Client: The target is a response regulator receiver from a Nitrospirota bacterium: MHEKILVIDDEPLVLLSIERALLKVGYEVVATSDMKNFLDAVASRKFDMIIMDLHMEGIRTNELAEEAKRHIPSVKFMTISGSVPAQDSRYFLQKPFKIDVLRERVREILDEPS

The starting minibinder is: NKPLSSESKKEFKEKLSKVLEKIKSGDIKEIAIELLEVMANYAPSEELKELADALRENIDNLSKSALIQVIQVLLDQ

The two are predicted to dock like this:
Amino acid sequence: MHEKILVIDDEPLVLLSIERALLKVGYEVVATSDMKNFLDAVASRKFDMIIMDLHMEGIRTNELAEEAKRHIPSVKFMTISGSVPAQDSRYFLQKPFKIDVLRERVREILDEPS
Amino acid sequence: NKPLSSESKKEFKEKLSKVLEKIKSGDIKEIAIELLEVMANYAPSEELKELADALRENIDNLSKSALIQVIQVLLDQ
């Protein structure tokens, strides 16, 4: 299965690390640091999952997520952040993370029933 | 471009772990330069080259978290 994952993060090294880690195991990955490119991607392509940095300067992540769901109602989400989460969740991953944990969480979320 | 031997992979990972330990108290830019040297010595692949280039391009705006993230990707090799 070649699921399609859209990733948005404004840290270039984190973005590249996620892209490389997921490409290595066979996912199709679109990675961007730009809100406009993100919106263009969700408007023109179908993704199985979106990985979204929680805190990007000048970006309201909740609004991006709602816009993506408008175009792709079936899309699944995971958020990443440098902050310590209030509660442990499979839909949340703290940076920096181990690559095995990233892959495990992505697979678990993708395997959830719609 | 040939796969690293089991011994070279182990040595690479040991050096990565030592670099990772230095992040706790060292100068992030100096540690990033050391990481680039370790990467150059152990097996330039297209993936490692891309990471090395990105690291060089961002070395003056590098966070501790971002440097750790690069090391985590390298440990996954």

Consultant: All the structures and binding outcomes here are computational predictions, and none has been measured.

Client: In the binder, Leu51 rests against target Leu16, and Leu62 grazes target Leu13. Is a variant with Leu51 to Ile and Leu62 to Thr predicted to bind worse?

Consultant: No, better, so it becomes the parent sequence. Both new side chains only brush those leucines, but binder Asn58 gains contact with target Leu13, and binder Gln72 with target Ile99. The benefit may be indirect, and neither replacement can be credited alone.

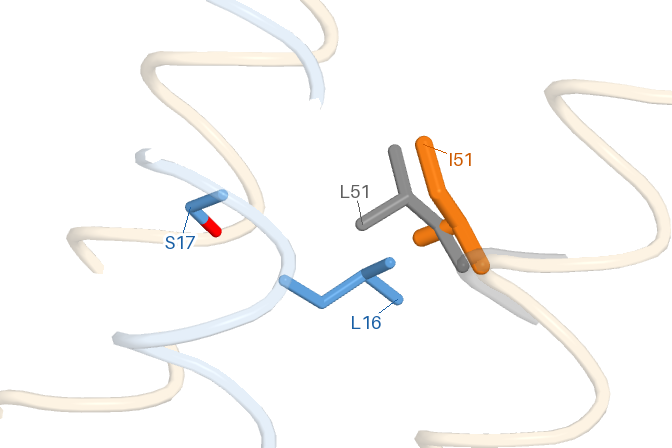
Leu51 to Ile near target Leu16 and Ser17, with the old side chain gray, the new one orange and target residues blue. Here and below, any dashes link polar atoms that lie close in one sampled model; the description keeps to bonds found in a majority of the models.

Client: Glu47 forms a salt bridge with target Arg20, and Val73 sits against target Ser17. Do Glu47 to Gln and Val73 to Ala hurt predicted binding?

Consultant: Yes, they hurt it. Gln47 trades the salt bridge for a backbone hydrogen bond with Arg20, while Ala73 still meets Ser17. Alanine's smaller nonpolar surface may contribute, though the two effects cannot be separated.

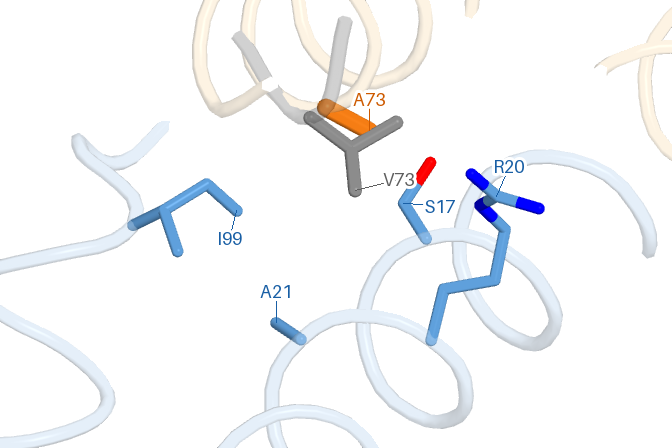
Val73 to Ala among target Ser17, Arg20, Ala21 and Ile99.

Client: Asn58 contacts target Pro12 and Leu13. Do Asn58 to Arg and Val73 to Glu, beside target Ser17, give better predicted affinity than the parent sequence has?

Consultant: No, poorer. Arg58 hydrogen-bonds to the backbone of target Asp10, and Glu73 to Ser17, but binder Gln72 loses target Lys98 and Ile99. Glu73 also lies against Ile99, and an acid beside that nonpolar group may cost more than the new bonds repay.

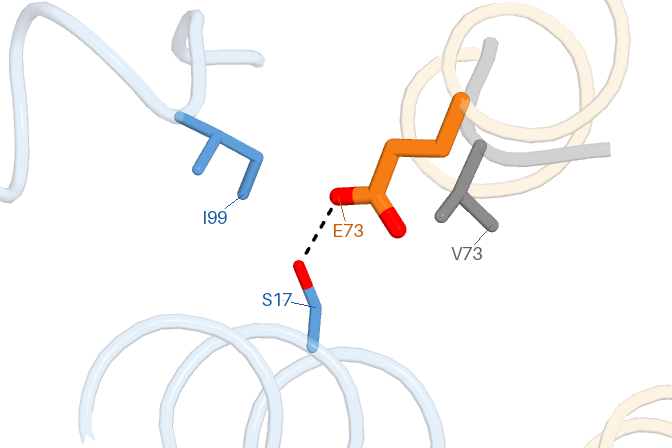
Val73 to Glu near target Ser17 and Ile99, with the old binder laid onto the new pose.

Client: Ser65 skims target Lys95 and Pro96, while Gln72 meets target Lys98 and Ile99. Will Ser65 to Thr and Gln72 to Tyr let the binder engage more strongly?

Consultant: Yes, more strongly in the model, and this becomes the parent sequence. Thr65 settles against Lys95 and Pro96, and Tyr72 spans target Pro96, Phe97, Lys98 and Ile99. An extra methyl group and a broad ring plausibly cover this loop better, though their shares are unknown.

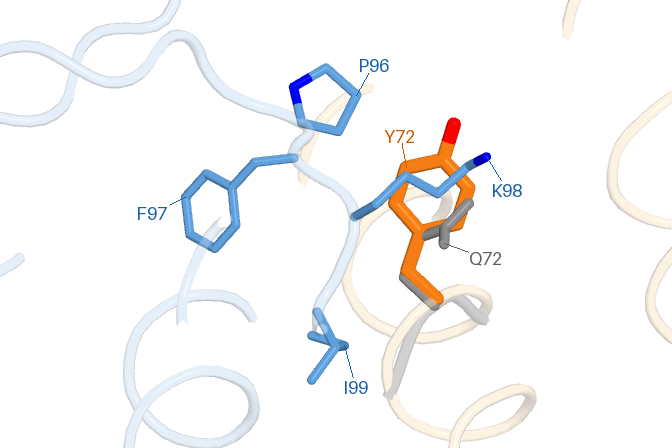
Gln72 to Tyr along target Pro96, Phe97, Lys98 and Ile99.

Client: Val73 now touches target Ser17 and Ile99, and Asn58 still meets target Pro12 and Leu13. Do Asn58 to Glu and Val73 to Phe disrupt association?

Consultant: No, predicted association is about the same, so the parent sequence stays. Glu58 keeps both contacts, and Phe73 additionally reaches target Arg20, Ala21 and Lys24. Binder Asp76 loses its bonds to Lys24 while binder Glu47 and Gln77 pick it up, so gains and losses may cancel.

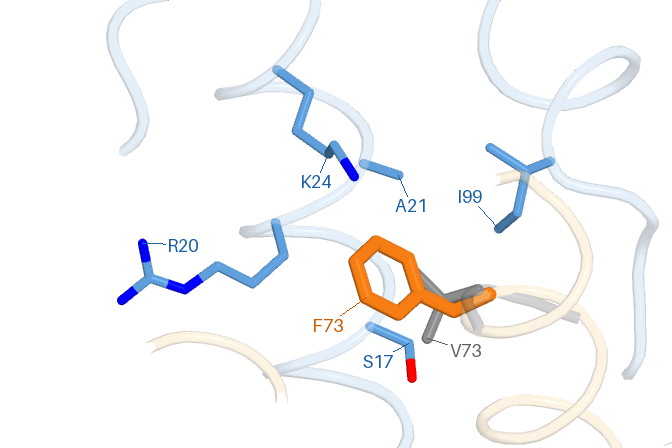
Val73 to Phe among target Ser17, Arg20, Ala21, Lys24 and Ile99.

Client: Leu55 and Val70, on the binder's third and fourth helices, both lean on target Leu13. Do Leu55 to Val and Val70 to His sacrifice binding strength?

Consultant: Yes, predicted strength falls sharply. Val55 hardly reaches Leu13, while His70 hydrogen-bonds to its backbone and presses against it and target Leu16. Thinning the nonpolar cover while introducing a polar ring probably suits these leucines poorly.

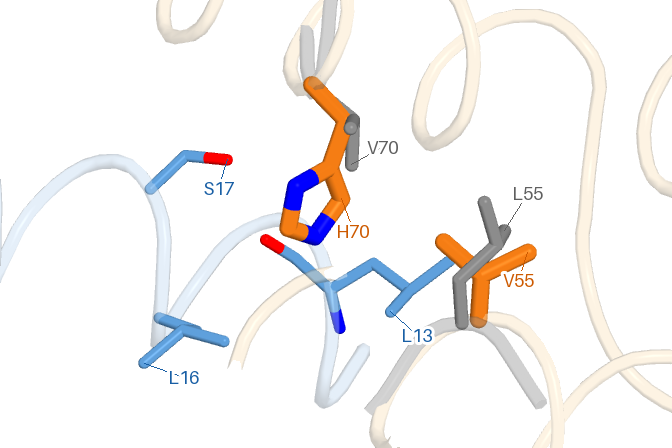
Val70 to His and Leu55 to Val near target Leu13, Leu16 and Ser17.

Client: Take Val70 to Phe, at target Leu13, with Val73 to Phe, at target Ser17 and Ile99. Is that variant going to bind worse?

Consultant: No, about equally, by prediction. Phe70 keeps Leu13, while Phe73 gives up Ile99 and covers target Leu16, Ser17, Arg20 and Ala21. Both sites appear to have room for a nonpolar ring, with no net benefit.

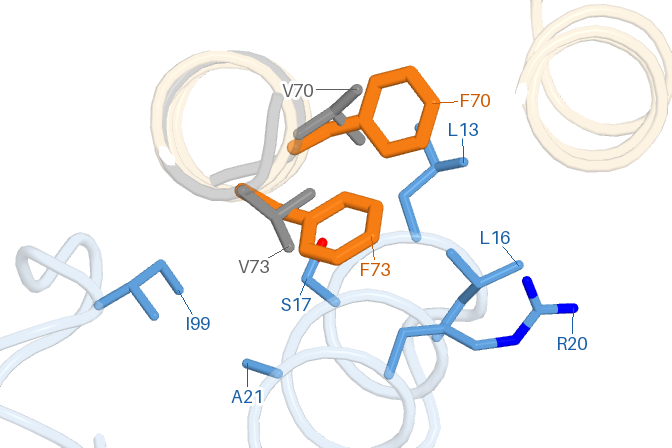
Val70 to Phe and Val73 to Phe near target Leu13, Leu16, Ser17, Arg20, Ala21 and Ile99.

Client: Asp76 forms salt bridges with target Lys24 and Arg103 and touches target Ile99, as Val73 does. Do Asp76 to Ser and Val73 to Phe hurt binding?

Consultant: No, modelled binding is essentially unchanged. Ser76 keeps only Ile99, which Phe73 contacts along with target Arg20 and Ala21. Binder Glu47 and Gln77 take over Lys24, perhaps compensating for the lost bridges.

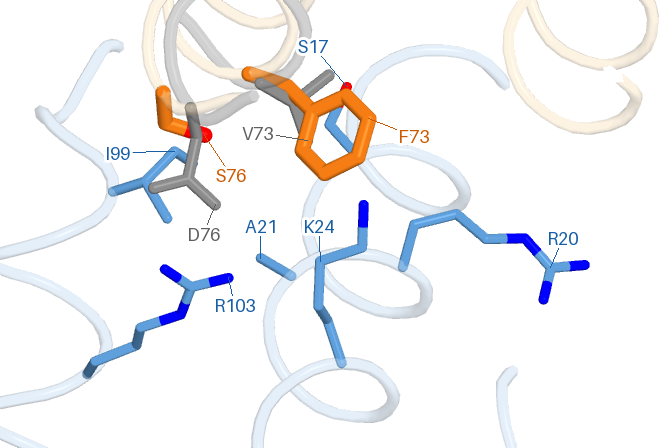
Val73 to Phe and Asp76 to Ser near target Ser17, Arg20, Ala21, Lys24, Ile99 and Arg103.

Client: Ile68 rests on target Pro96, and Tyr72 covers target Pro96 through Ile99. Do Ile68 to Val and Tyr72 to Arg improve on the parent sequence's affinity?

Consultant: No, computed affinity is poorer. Val68 retains Pro96, but Arg72 loses it, despite adding a hydrogen bond to the Phe97 backbone. A flexible, positive chain beside Lys98 is probably a poor substitute for the ring.

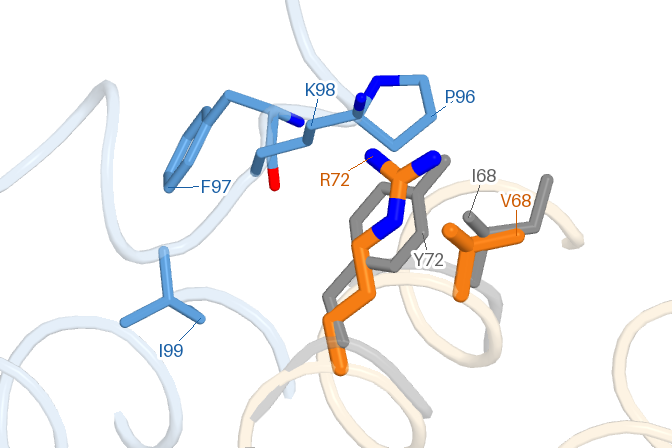
Tyr72 to Arg and Ile68 to Val along target Pro96, Phe97, Lys98 and Ile99.

Client: Glu47 pairs with target Arg20, and Val70 contacts target Leu13. Will Glu47 to Val and Val70 to Ala make the binder engage more strongly?

Consultant: No, it is expected to engage about as strongly. Val47 lies against Arg20 without a salt bridge, Ala70 just brushes target Leu13 and Ser17, and binder Gln69 gains a backbone hydrogen bond with Ser17. That salt bridge seems dispensable here, and position 70 tolerates a small nonpolar residue.

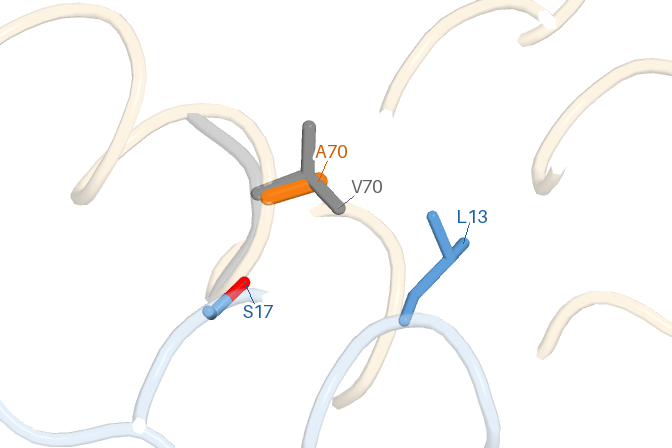
Val70 to Ala beside target Leu13 and Ser17.

Client: What about Ile68 to Val, at target Pro96, with Val73 to Lys, at target Ser17 and Ile99? Do they disrupt association?

Consultant: No, association is predicted to be unaffected. Those contacts persist, and Lys73 adds target Arg20 and Ala21, its long hydrocarbon stem perhaps offsetting the like charge of nearby target Lys24. Since Val68 is tolerated here, Arg72 looks the likelier cause of the earlier loss.

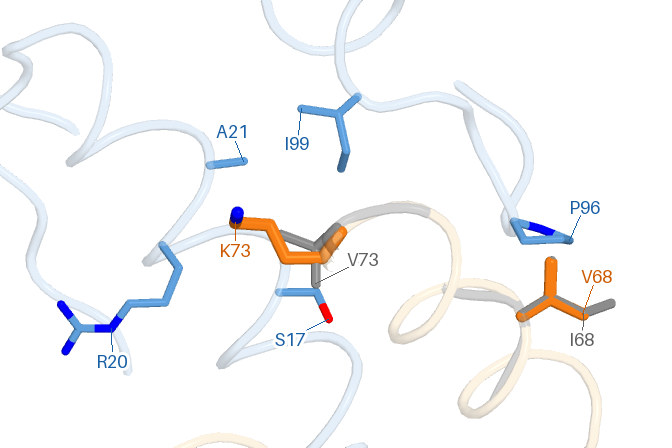
Val73 to Lys and Ile68 to Val near target Ser17, Arg20, Ala21, Pro96 and Ile99.

Client: Glu47 bridges to target Arg20, and Asp76 to target Lys24 and Arg103. Do Glu47 to Tyr and Asp76 to Met sacrifice strength?

Consultant: Yes, a great deal of predicted strength. Tyr47 still touches Arg20 and Met76 lies against target Ile99 and Asp100, but all those bridges vanish. Each acid was replaceable in other variants, so losing both, or placing nonpolar bulk among charged target residues, may be the trouble.

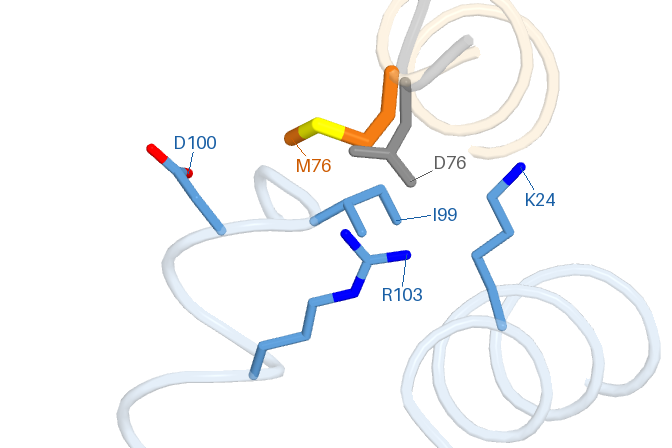
Asp76 to Met among target Lys24, Ile99, Asp100 and Arg103.

Client: Ser8, in the binder's first helix, has no steady target contact, while Val73 meets target Ser17 and Ile99. Will Ser8 to Asp with Val73 to Leu bind worse?

Consultant: No, about equally in the prediction. Asp8 also stays clear of the target, and Leu73 exchanges Ile99 for target Arg20 and Ala21. This looks like shifted packing with no net gain.

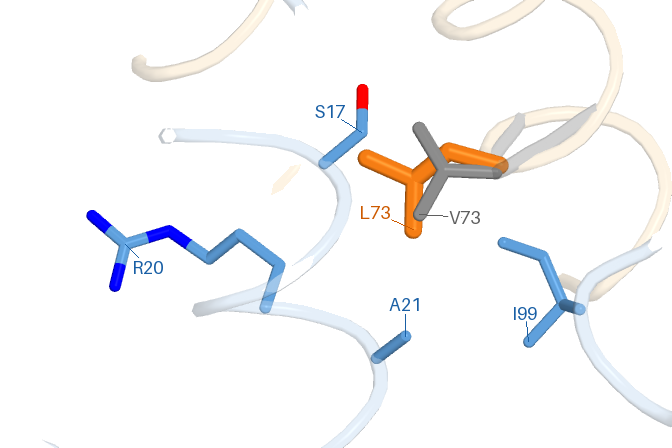
Val73 to Leu near target Ser17, Arg20, Ala21 and Ile99.

Client: Thr65 sits against target Lys95 and Pro96, and Glu47 pairs with target Arg20. Do Thr65 to Tyr and Glu47 to Lys hurt binding?

Consultant: Yes, predicted binding suffers. Tyr65 keeps only Pro96, Lys47 scarcely meets Arg20, and binder Ser63 loses its hydrogen bond to target Glu11. Charge repulsion from Arg20, an ill-fitting ring at 65, or both could be responsible.

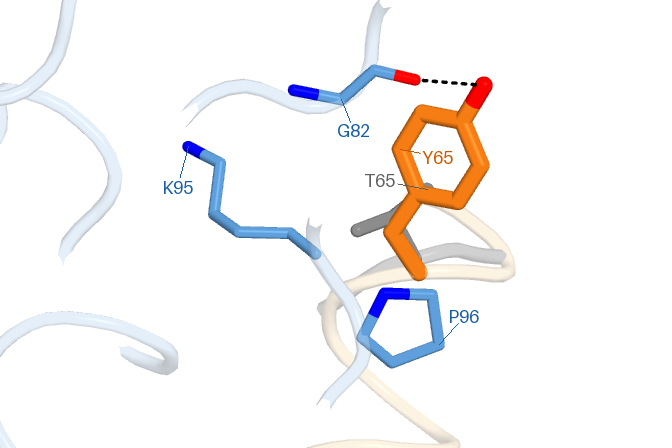
Thr65 to Tyr near target Gly82, Lys95 and Pro96.

Client: Val70 lies on target Leu13, and the terminal Gln77 grazes target Lys24. Do Val70 to Arg and Gln77 to Tyr give better affinity?

Consultant: No, far poorer predicted affinity. Tyr77 remains peripheral, while Arg70 touches Leu13 and hydrogen-bonds to its backbone. Binder Gln69 loses target Val14, as it did with His70. With Ala and Phe tolerated at 70, polarity there seems a likelier problem than size.

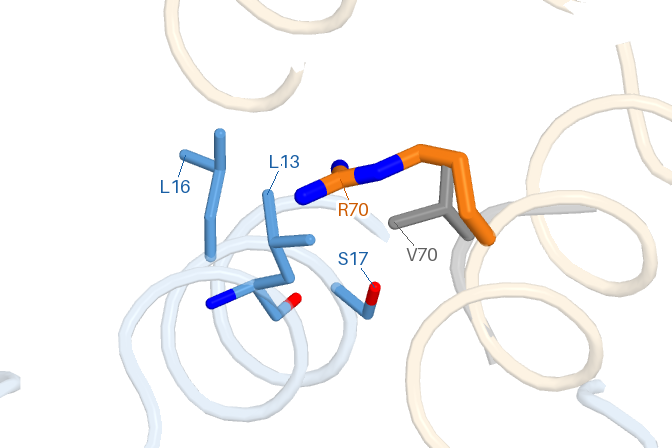
Val70 to Arg near target Leu13, Leu16 and Ser17.

Client: Tyr72 spans target Pro96 through Ile99, and Asp76 pairs with target Lys24 and Arg103. Will Tyr72 to Met and Asp76 to Met strengthen engagement?

Consultant: No, modelled engagement is much weaker. Met72 holds only target Lys98, and Met76 again meets target Ile99 and Asp100 without salt bridges. Binder Glu47 and Gln77 pick up Lys24, but apparently cannot make up for the damage at these two sites.

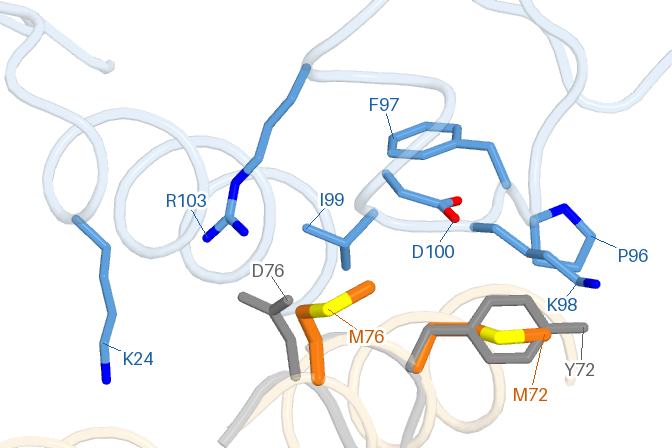
Tyr72 to Met and Asp76 to Met near target Lys24, Pro96 through Asp100, and Arg103.

Client: Glu50 touches target Leu16 and bridges to target Arg20, though it lies near target Glu19. Does Glu50 to Trp disrupt association when combined with Asp76 to Trp, at target Lys24 and Arg103?

Consultant: Yes, severely, in the prediction. Trp50 contacts only Arg20, and Trp76 lies on target Ile99 and Asp100. Both positions lose their salt bridges, and large rings probably suit these charged surroundings poorly.

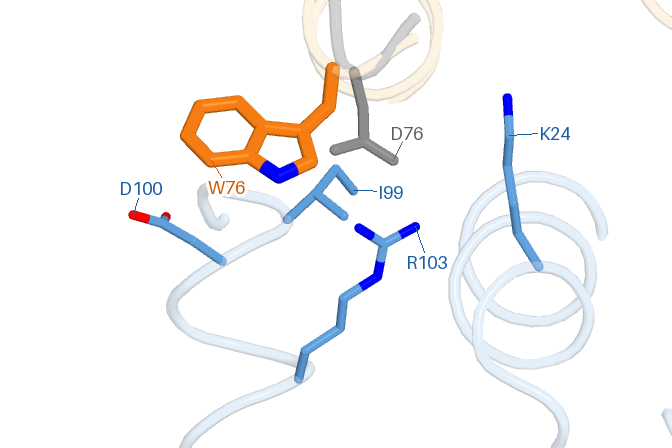
Asp76 to Trp among target Lys24, Ile99, Asp100 and Arg103.

Client: Asn58 meets target Pro12 and Leu13, and Tyr72 covers target Pro96 through Ile99. Do Asn58 to Gln and Tyr72 to Ile sacrifice strength?

Consultant: Yes, the computed loss is large. Gln58 keeps both contacts, but Ile72 misses Pro96, and binder Asp76 loses its bridge to target Lys24. Like Arg and Met, Ile fails to span the loop, suggesting that tyrosine's shape matters beyond being hydrophobic.

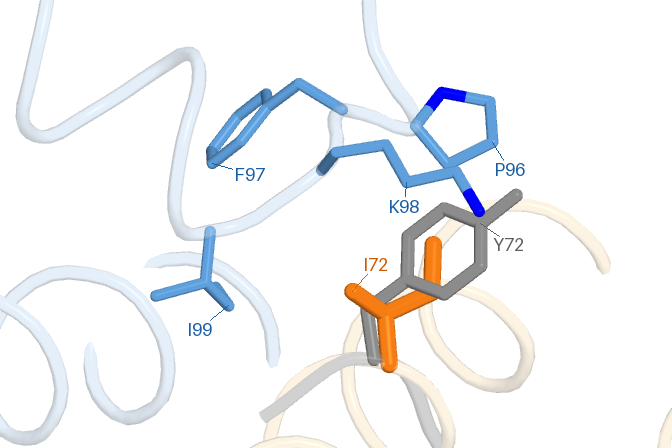
Tyr72 to Ile along target Pro96, Phe97, Lys98 and Ile99.

Client: Binder Ile23 makes no steady target contact, and Val73 touches target Ser17 and Ile99. Is the variant with Ile23 to Leu and Val73 to Leu going to bind worse?

Consultant: No, it is predicted to bind about equally. Leu23 stays off the interface, and Leu73 again meets target Ser17, Arg20 and Ala21. Binder Glu50 and Leu55 lose target Leu16 and Leu13 respectively, which may offset the wider reach.

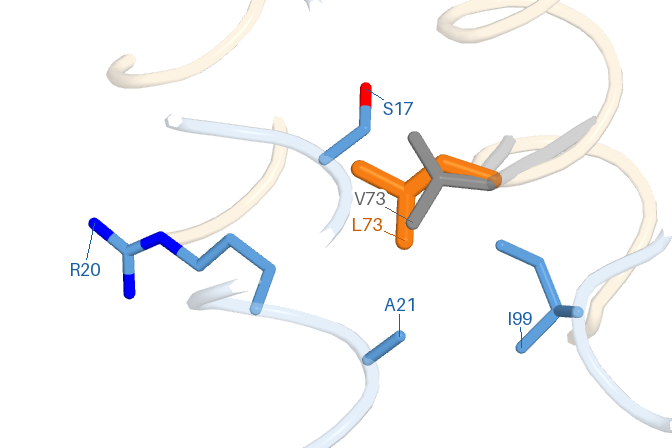
Val73 to Leu beside target Ser17, Arg20, Ala21 and Ile99.

Client: Which design comes out best overall?

Consultant: The parent sequence carrying Leu51 to Ile, Leu62 to Thr, Ser65 to Thr and Gln72 to Tyr. It is predicted to bind better than the start, with a confidently modelled interface: NKPLSSESKKEFKEKLSKVLEKIKSGDIKEIAIELLEVMANYAPSEELKEIADALRENIDNTSKTALIQVIYVLLDQ

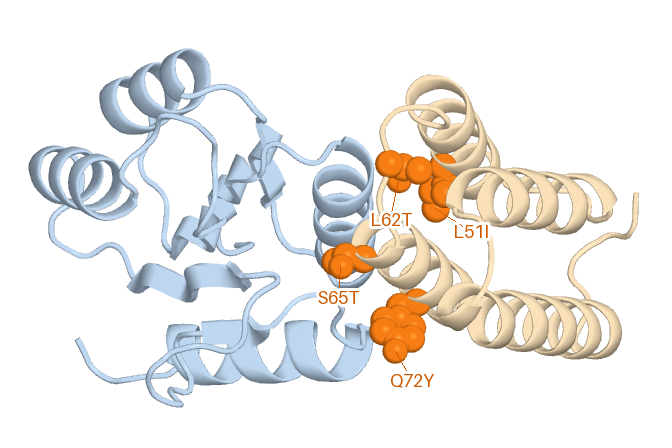
The whole final complex, with the target pale blue, the binder pale orange and side chains that differ from the start as orange spheres.

Client: What does this target want from a binder?

Consultant: The predictions favor nonpolar cover for target Leu13 and Leu16, supplied by binder Ile51, Leu55, Ala66 and Val70. Along target Lys95 through Ile99, they favor compact Thr65, Ile or Val at 68 and a broad ring at Tyr72, with Gln69 hydrogen-bonding to the Phe97 backbone. Binder Glu47, Glu50 and Asp76 complement target Arg20, Lys24 and Arg103, although 47 can accept Val and 76 Ser. Position 73 takes Val, Leu, Phe or Lys, with no gain from extra size.

Because the replacements came in pairs, individual blame is an inference. Still, the predictions argue most strongly against His or Arg at 70, giving up the ring at 72, and bulky nonpolar residues at 76, and more tentatively against Lys at 47 and Ala or Glu at 73.